Biochemist: The target is small ribosomal subunit protein bS16 from Syntrophus aciditrophicus: MAVKIRLARMGAKKKPFYRIVVSDSESPRDGRFLEIVGNYDPGKDPAEVNVKESRLLEWLSKGAKPTLTVSQLLQKKGIKVGA

The starting binder is an antibody Fv: VH: EVQLVQSGAEVKKPGSSVKVSCKASGGSFRKSAISWVRQAPGQGLEWMGVIIPKYDKADYAQKFQGRVTITADESTSTAYMELSSLRSEDTAVYYCARDEPDDYSSYFAYWGQGTLVTVSS VL: NFMLTQPHSVSESPGKTVTISCTRSSGNIEYDIVQWYQQRPGSAPTTVIYRYDERPSGVPDRFSGSIDSSSNSASLTISGLKTEDEADYYCQSFDASTQEEVFGGGTKLTVL

The two are predicted to dock like this:
Amino acid sequence: MAVKIRLARMGAKKKPFYRIVVSDSESPRDGRFLEIVGNYDPGKDPAEVNVKESRLLEWLSKGAKPTLTVSQLLQKKGIKVGA
Amino acid sequence: EVQLVQSGAEVKKPGSSVKVSCKASGGSFRKSAISWVRQAPGQGLEWMGVIIPKYDKADYAQKFQGRVTITADESTSTAYMELSSLRSEDTAVYYCARDEPDDYSSYFAYWGQGTLVTVSS
Amino acid sequence: NFMLTQPHSVSESPGKTVTISCTRSSGNIEYDIVQWYQQRPGSAPTTVIYRYDERPSGVPDRFSGSIDSSSNSASLTISGLKTEDEADYYCQSFDASTQEEVFGGGTKLTVL
């Protein structure tokens, strides 16, 4: 059973806004996610990234796999993806 | 074809509990999100909570936190909502609702027929 | 924590067009997807619009949805009104801060 930490696009057309979500790897992008663990607003300068770190780390410890894009955002935020 | 069939109407006394069932057929029960929404007479829709059976993961509206328990039984494809410490203002029609199987583009794609719960002394 | 405000009632004649508004009290309407539901008397609700402006299969194209960022609102527009459109209409969105689904207060549409 694969669980991902991914971006979910929420914004209107031309105004991208993302939730950072934990979801089933087989779920559609727009379906119900398991938990919201942050947000990402690329329209702000500097881009806004907020993470519920304790919740995120708990999911990572359970084997959740961040997508490449999420991994890059976490790295910029200084959040270590476990070893 | 997706169908949601709920248990029958109930009359309850204040202070008691009620447990409403929602049996799903068609589509994938395990991967779906099953929500509970109530409607008091002459009033609007009020979301109570949701469960994702695959993960046994329930989330509740803050208003109902501590009084509502939502569960699912995969072997019977049935979701349950239990509301405790009933008051007269809990008199309402209770609906279960579920997303489209394999197309989660709407959270409330399918609705059960509703279950009237009447709380009176 | 936000509310979705709808007019209590609207009315219009058959064949005409009506618009039902759904105004979000705080945050940004563009950040959380809006759905619309129709509820005829004595029946469970059914979806008429999802993801702001998309129609489920079987919903006539005279039902349309839109948003207006400047007023922080979404709208359901029904053209070519029919008597069968007489119903209560609810908008719904998601509150990411509480992780709850939020319904508007509902609008009673009268066709006559």

Where do they meet?

Structural biologist: Mostly on the target's strands and loops. VH faces acidic D24 and E26, basic R32, and a nonpolar patch of M1, V3 and L34. VL covers target M10, A12, F17, F33 and I36, and pairs charges with K15, R19, D30 and R32. Numbering runs sequentially along each chain. All structures and binding effects here come from calculation, not experiment.

Biochemist: What does VH S105T do?

Structural biologist: It is predicted to be neutral. Neither serine nor threonine at this CDR-H3 position keeps a steady hold on the target. The starting design remains the incumbent, our best so far and the basis for the next variant.

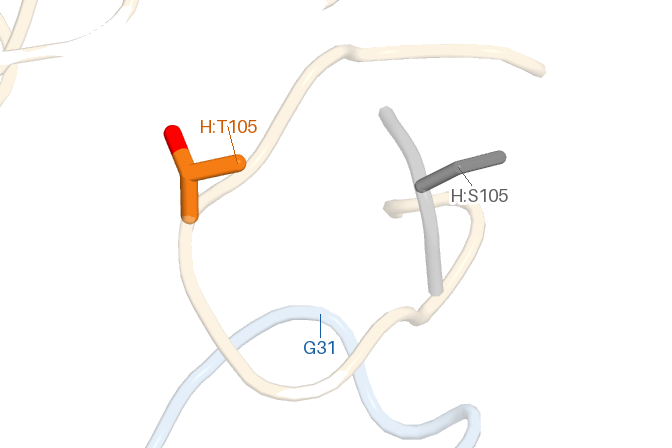
VH S105T near target G31, with the old side chain gray, the new one orange and the target blue. In every panel, a dashed line is a polar contact in that particular model; the text follows the consensus of the predictions, so the two can differ.

Biochemist: And VH K54Y?

Structural biologist: The calculation disfavors it. This CDR-H2 lysine lies against target M1 and forms a salt bridge with D24. Tyrosine lacks the charge, a plausible cause, though the variant cannot be placed reliably.

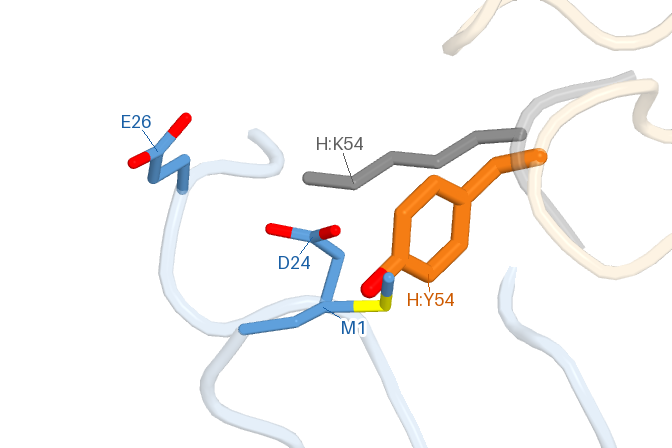
VH K54Y beside target M1, D24 and E26.

Biochemist: What about its neighbor, with VH Y55R?

Structural biologist: That is predicted to be strongly deleterious. The tyrosine nestles among target M1, V3, D24 and L34 and hydrogen-bonds to D24. Arginine's placement is uncertain, but its charged tip probably suits that largely nonpolar patch poorly.

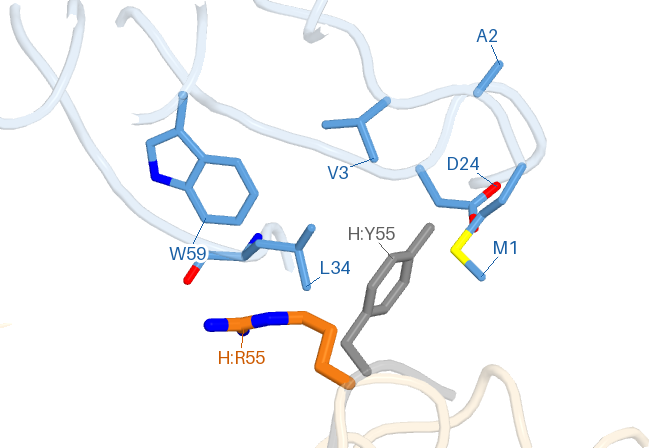
VH Y55R with target M1, V3, D24 and L34.

Biochemist: How does VL R51N fare?

Structural biologist: It is heavily disfavored. The CDR-L2 arginine rests against target D30 in a salt bridge. No dependable pose emerges for the variant, but short, neutral asparagine cannot supply that charge pairing.

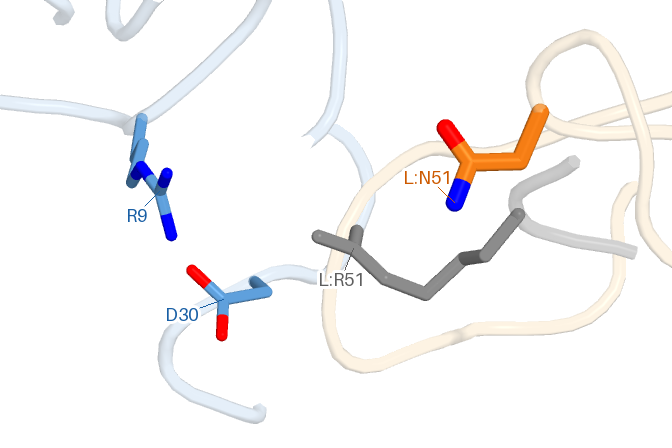
VL R51N near target R9 and D30.

Biochemist: What happens with VH Y55I?

Structural biologist: This mutation is predicted to be deleterious, though less so than arginine. Its geometry is also uncertain. Isoleucine is nonpolar but has neither the ring nor the hydroxyl that reaches target D24, suggesting that hydrophobicity alone is insufficient.

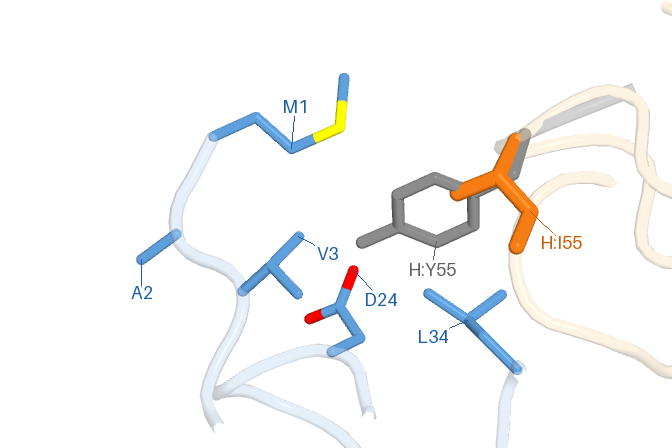
VH Y55I among target M1, V3, D24 and L34.

Biochemist: And VH Y104W?

Structural biologist: The calculation has no preference, so the incumbent stays. In CDR-H3, tyrosine leans on target G31, while tryptophan only grazes D30 and G31. A salt bridge appears between VL E54 and target K13, without a net gain.

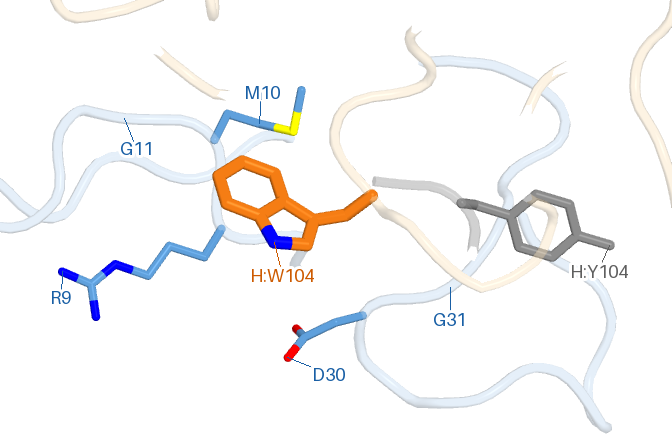
VH Y104W near target M10, D30 and G31.

Biochemist: What about VH S32D together with VH S106L?

Structural biologist: The pair is predicted to be beneficial and becomes the incumbent. VH position 32, in CDR-H1, makes no lasting contact either way. In CDR-H3, leucine replaces an unengaged serine and reaches target M10 and F33, while VL Q99 gains a backbone hydrogen bond to target R32. Burying nonpolar surface could explain the gain, but this variant cannot separate the two mutations.

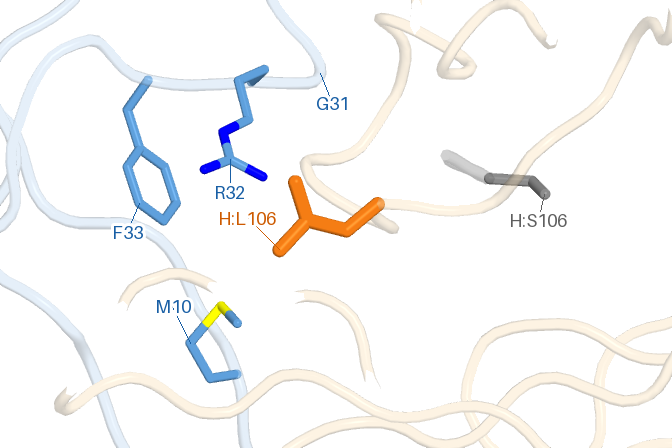
VH S106L with target M10, G31, R32 and F33.

Biochemist: How does VH K54N do on that background?

Structural biologist: It is strongly disfavored. The lysine sits against target D24 and pairs with its charge. There is no trustworthy pose with asparagine, which, like tyrosine, removes the positive charge.

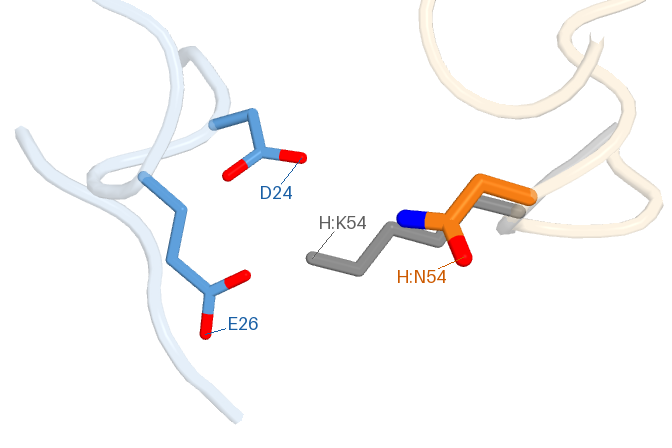
VH K54N beside target D24 and E26.

Biochemist: And VH D102N with VL Q99P?

Structural biologist: Together they are predicted to be neutral, and neither is kept. VH D102, in CDR-H3, only brushes target R29. VL Q99, in CDR-L3, contacts target I36 and hydrogen-bonds to its backbone and to R32. Neither replacement holds a contact, and a bridge from VH D59 to target R32 goes too. The contacts don't explain why these losses are tolerated.

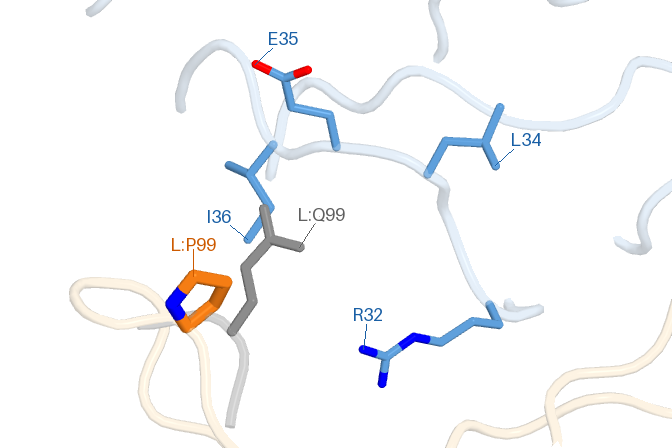
VL Q99P near target R32, L34, E35 and I36.

Biochemist: What does VH P101A change?

Structural biologist: It comes out neutral in the calculation, so proline stays. This CDR-H3 proline has no stable contact, and alanine merely skims target R29. VL Y31 gains contact with target K15, while the VL E30 bridge to that lysine and the links from VH D59 and VL Q99 to target R32 disappear.

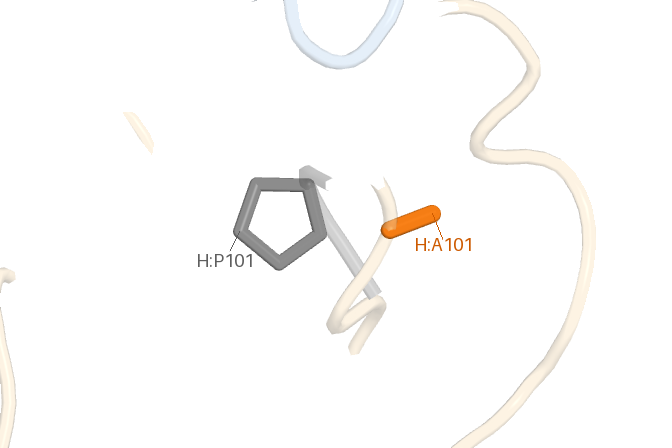
VH P101A, with no target residue close enough to draw.

Biochemist: What about VL Y52F?

Structural biologist: The calculation favors it, giving a new incumbent. The CDR-L2 ring now covers target G11 as well as A12, perhaps fitting the loop better without its hydroxyl. VL I33 gains a backbone hydrogen bond with target M10, VL Q99 meets target E35, and VH I52 shifts from target R32 to L34. VH D59 and VL Q99 lose their bonds to target R32.

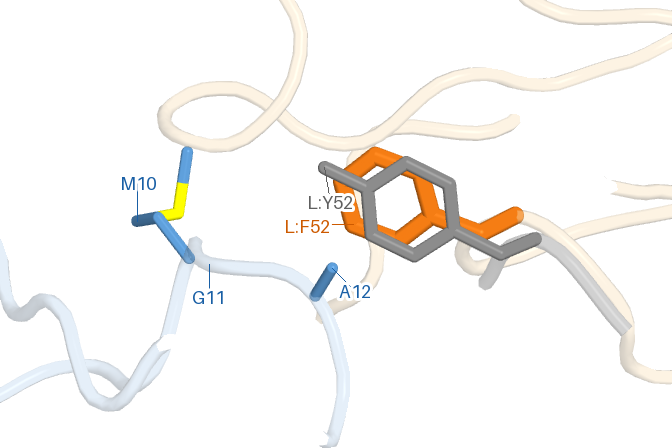
VL Y52F beside target M10, G11 and A12.

Biochemist: And VL D32E plus VL S97T?

Structural biologist: That combination is predicted to be deleterious. The longer CDR-L1 acid still bridges to target R19, while threonine in CDR-L3 loses a faint contact with target K52. VH I52 regains target R32, but VL Q99 loses its contact with target E35 and its hydrogen bond to I36. Either mutation could be responsible.

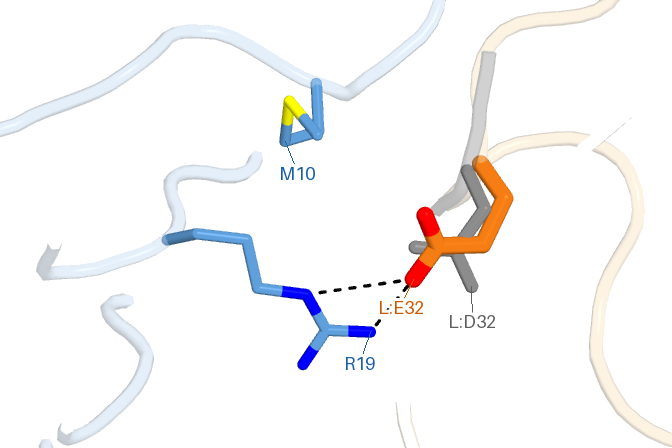
VL D32E with target M10 and R19.

Biochemist: How does VH K57G come out?

Structural biologist: Sharply disfavored. This CDR-H2 lysine lies along target L34 and hydrogen-bonds to its backbone. Glycine has no side chain for either job and may loosen the loop, although the variant's pose is too uncertain to tell.

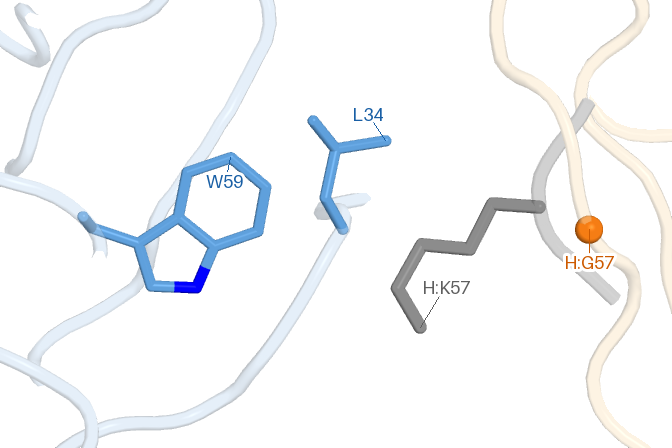
VH K57G near target L34 and W59.

Biochemist: And VL F94L?

Structural biologist: It is predicted to be beneficial and is carried forward. In CDR-L3, phenylalanine touches target F33 and I36, whereas leucine keeps only F33. VH I52 also recovers contact with target R32. A smaller nonpolar group may ease the fit, but the contacts give no clear reason.

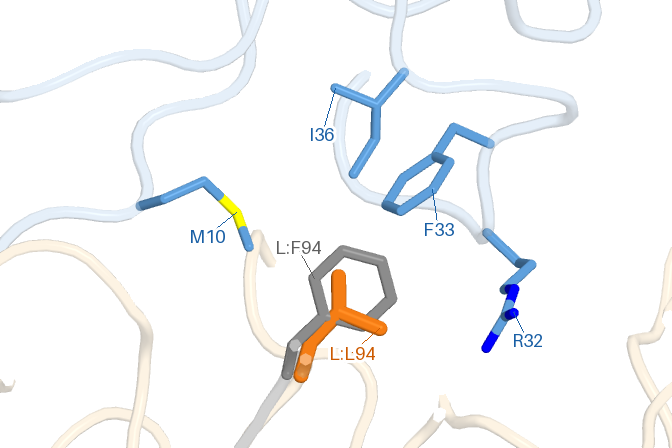
VL F94L among target M10, R32, F33 and I36.

Biochemist: What about VH D32S, back to the starting residue?

Structural biologist: It is favored by the calculation and becomes the incumbent. Serine itself only grazes target R32, but VH K31 gains a backbone hydrogen bond to that arginine, VH K57 reaches target W59, and VH Y104 meets target D24. VH I52 leaves target R32, and VH K54 loses its bridge to target E26 and its close fit against D24, though the D24 salt bridge survives. Aspartate may have been awkward near the target's acids, and the earlier paired gain probably came from VH S106L.

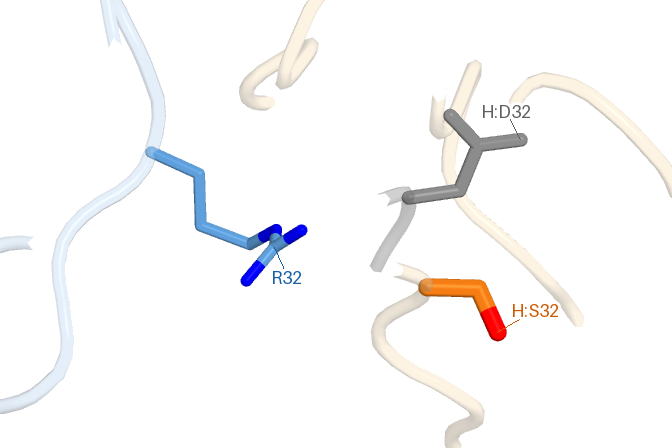
VH D32S beside target R32.

Biochemist: What does VH K54N do in this incumbent?

Structural biologist: Again it is predicted to be strongly deleterious. The bridge to target D24 is lost, and the Fv docks differently, with asparagine against target Q75. The lysine may help set the orientation.

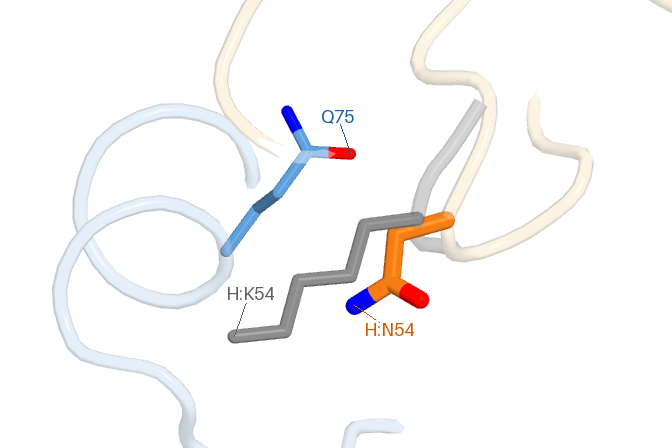
VH K54N with target Q75.

Biochemist: And VH A33V with VH Y104D?

Structural biologist: The calculation disfavors the pair. Valine in CDR-H1 touches target R32 as alanine does. VH Y104 by now spans target D24, E26, S27, P28 and R32, with a backbone hydrogen bond to R32, whereas aspartate contacts only target D30. VH K54 settles against target D24 and VL E101 bridges to target R32, but VH K31 loses its hydrogen bond to that arginine, VH D99 its close fit there, and VH K57 its contact with target W59. Trading a broad ring for an acid on an acidic surface looks costly, though neither mutation is isolated.

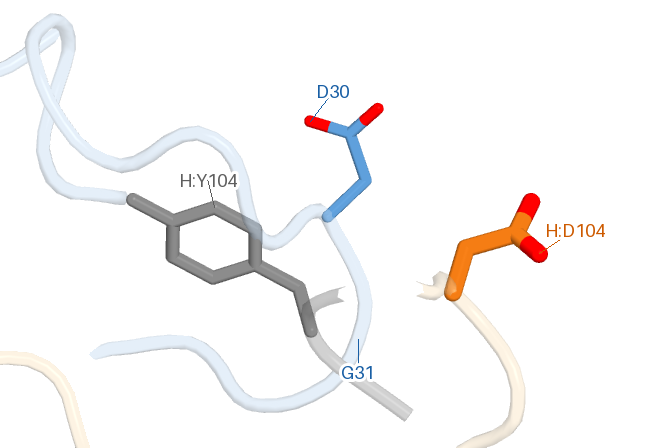
VH Y104D near target D30 and G31.

Biochemist: Which design stands highest overall?

Structural biologist: The one carrying VH S106L, VL Y52F and VL F94L, which is strongly favored over the start and has a confidently predicted interface: VH: EVQLVQSGAEVKKPGSSVKVSCKASGGSFRKSAISWVRQAPGQGLEWMGVIIPKYDKADYAQKFQGRVTITADESTSTAYMELSSLRSEDTAVYYCARDEPDDYSLYFAYWGQGTLVTVSS VL: NFMLTQPHSVSESPGKTVTISCTRSSGNIEYDIVQWYQQRPGSAPTTVIYRFDERPSGVPDRFSGSIDSSSNSASLTISGLKTEDEADYYCQSLDASTQEEVFGGGTKLTVL

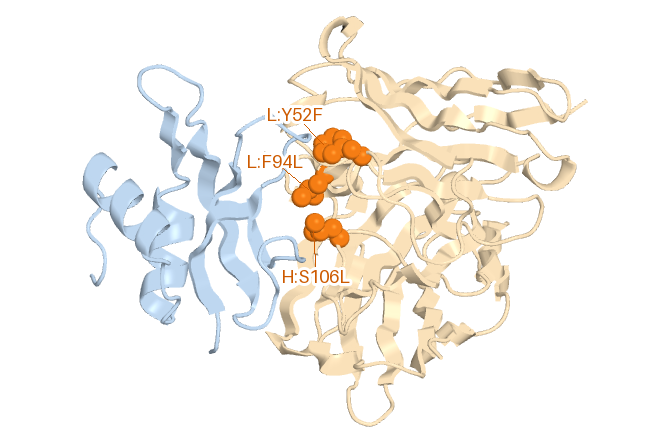
The final complex, with the target pale blue, the binder pale orange and side chains that differ from the start as orange spheres.

Biochemist: So what does this target want from a binder?

Structural biologist: The predictions favor positive side chains opposite its acids, VH K54 at target D24 and VL R51 at target D30. They favor tyrosine at VH 55, covering the nonpolar patch while bonding to target D24, and lysine at VH 57 along target L34. Nonpolar groups suit the surface nearby: leucines at VH 106 and VL 94 against target F33, and phenylalanine at VL 52 over target G11 and A12.

Less certainly, since the evidence comes from paired mutations, they favor keeping an aromatic at VH 104 and aspartate at VL 32 opposite target R19. The changes tried at VH 101, 102 and 105 offer no predicted gain. Above all, the calculation argues against neutralizing the basic anchors or replacing VH Y55 with a charged or aliphatic side chain.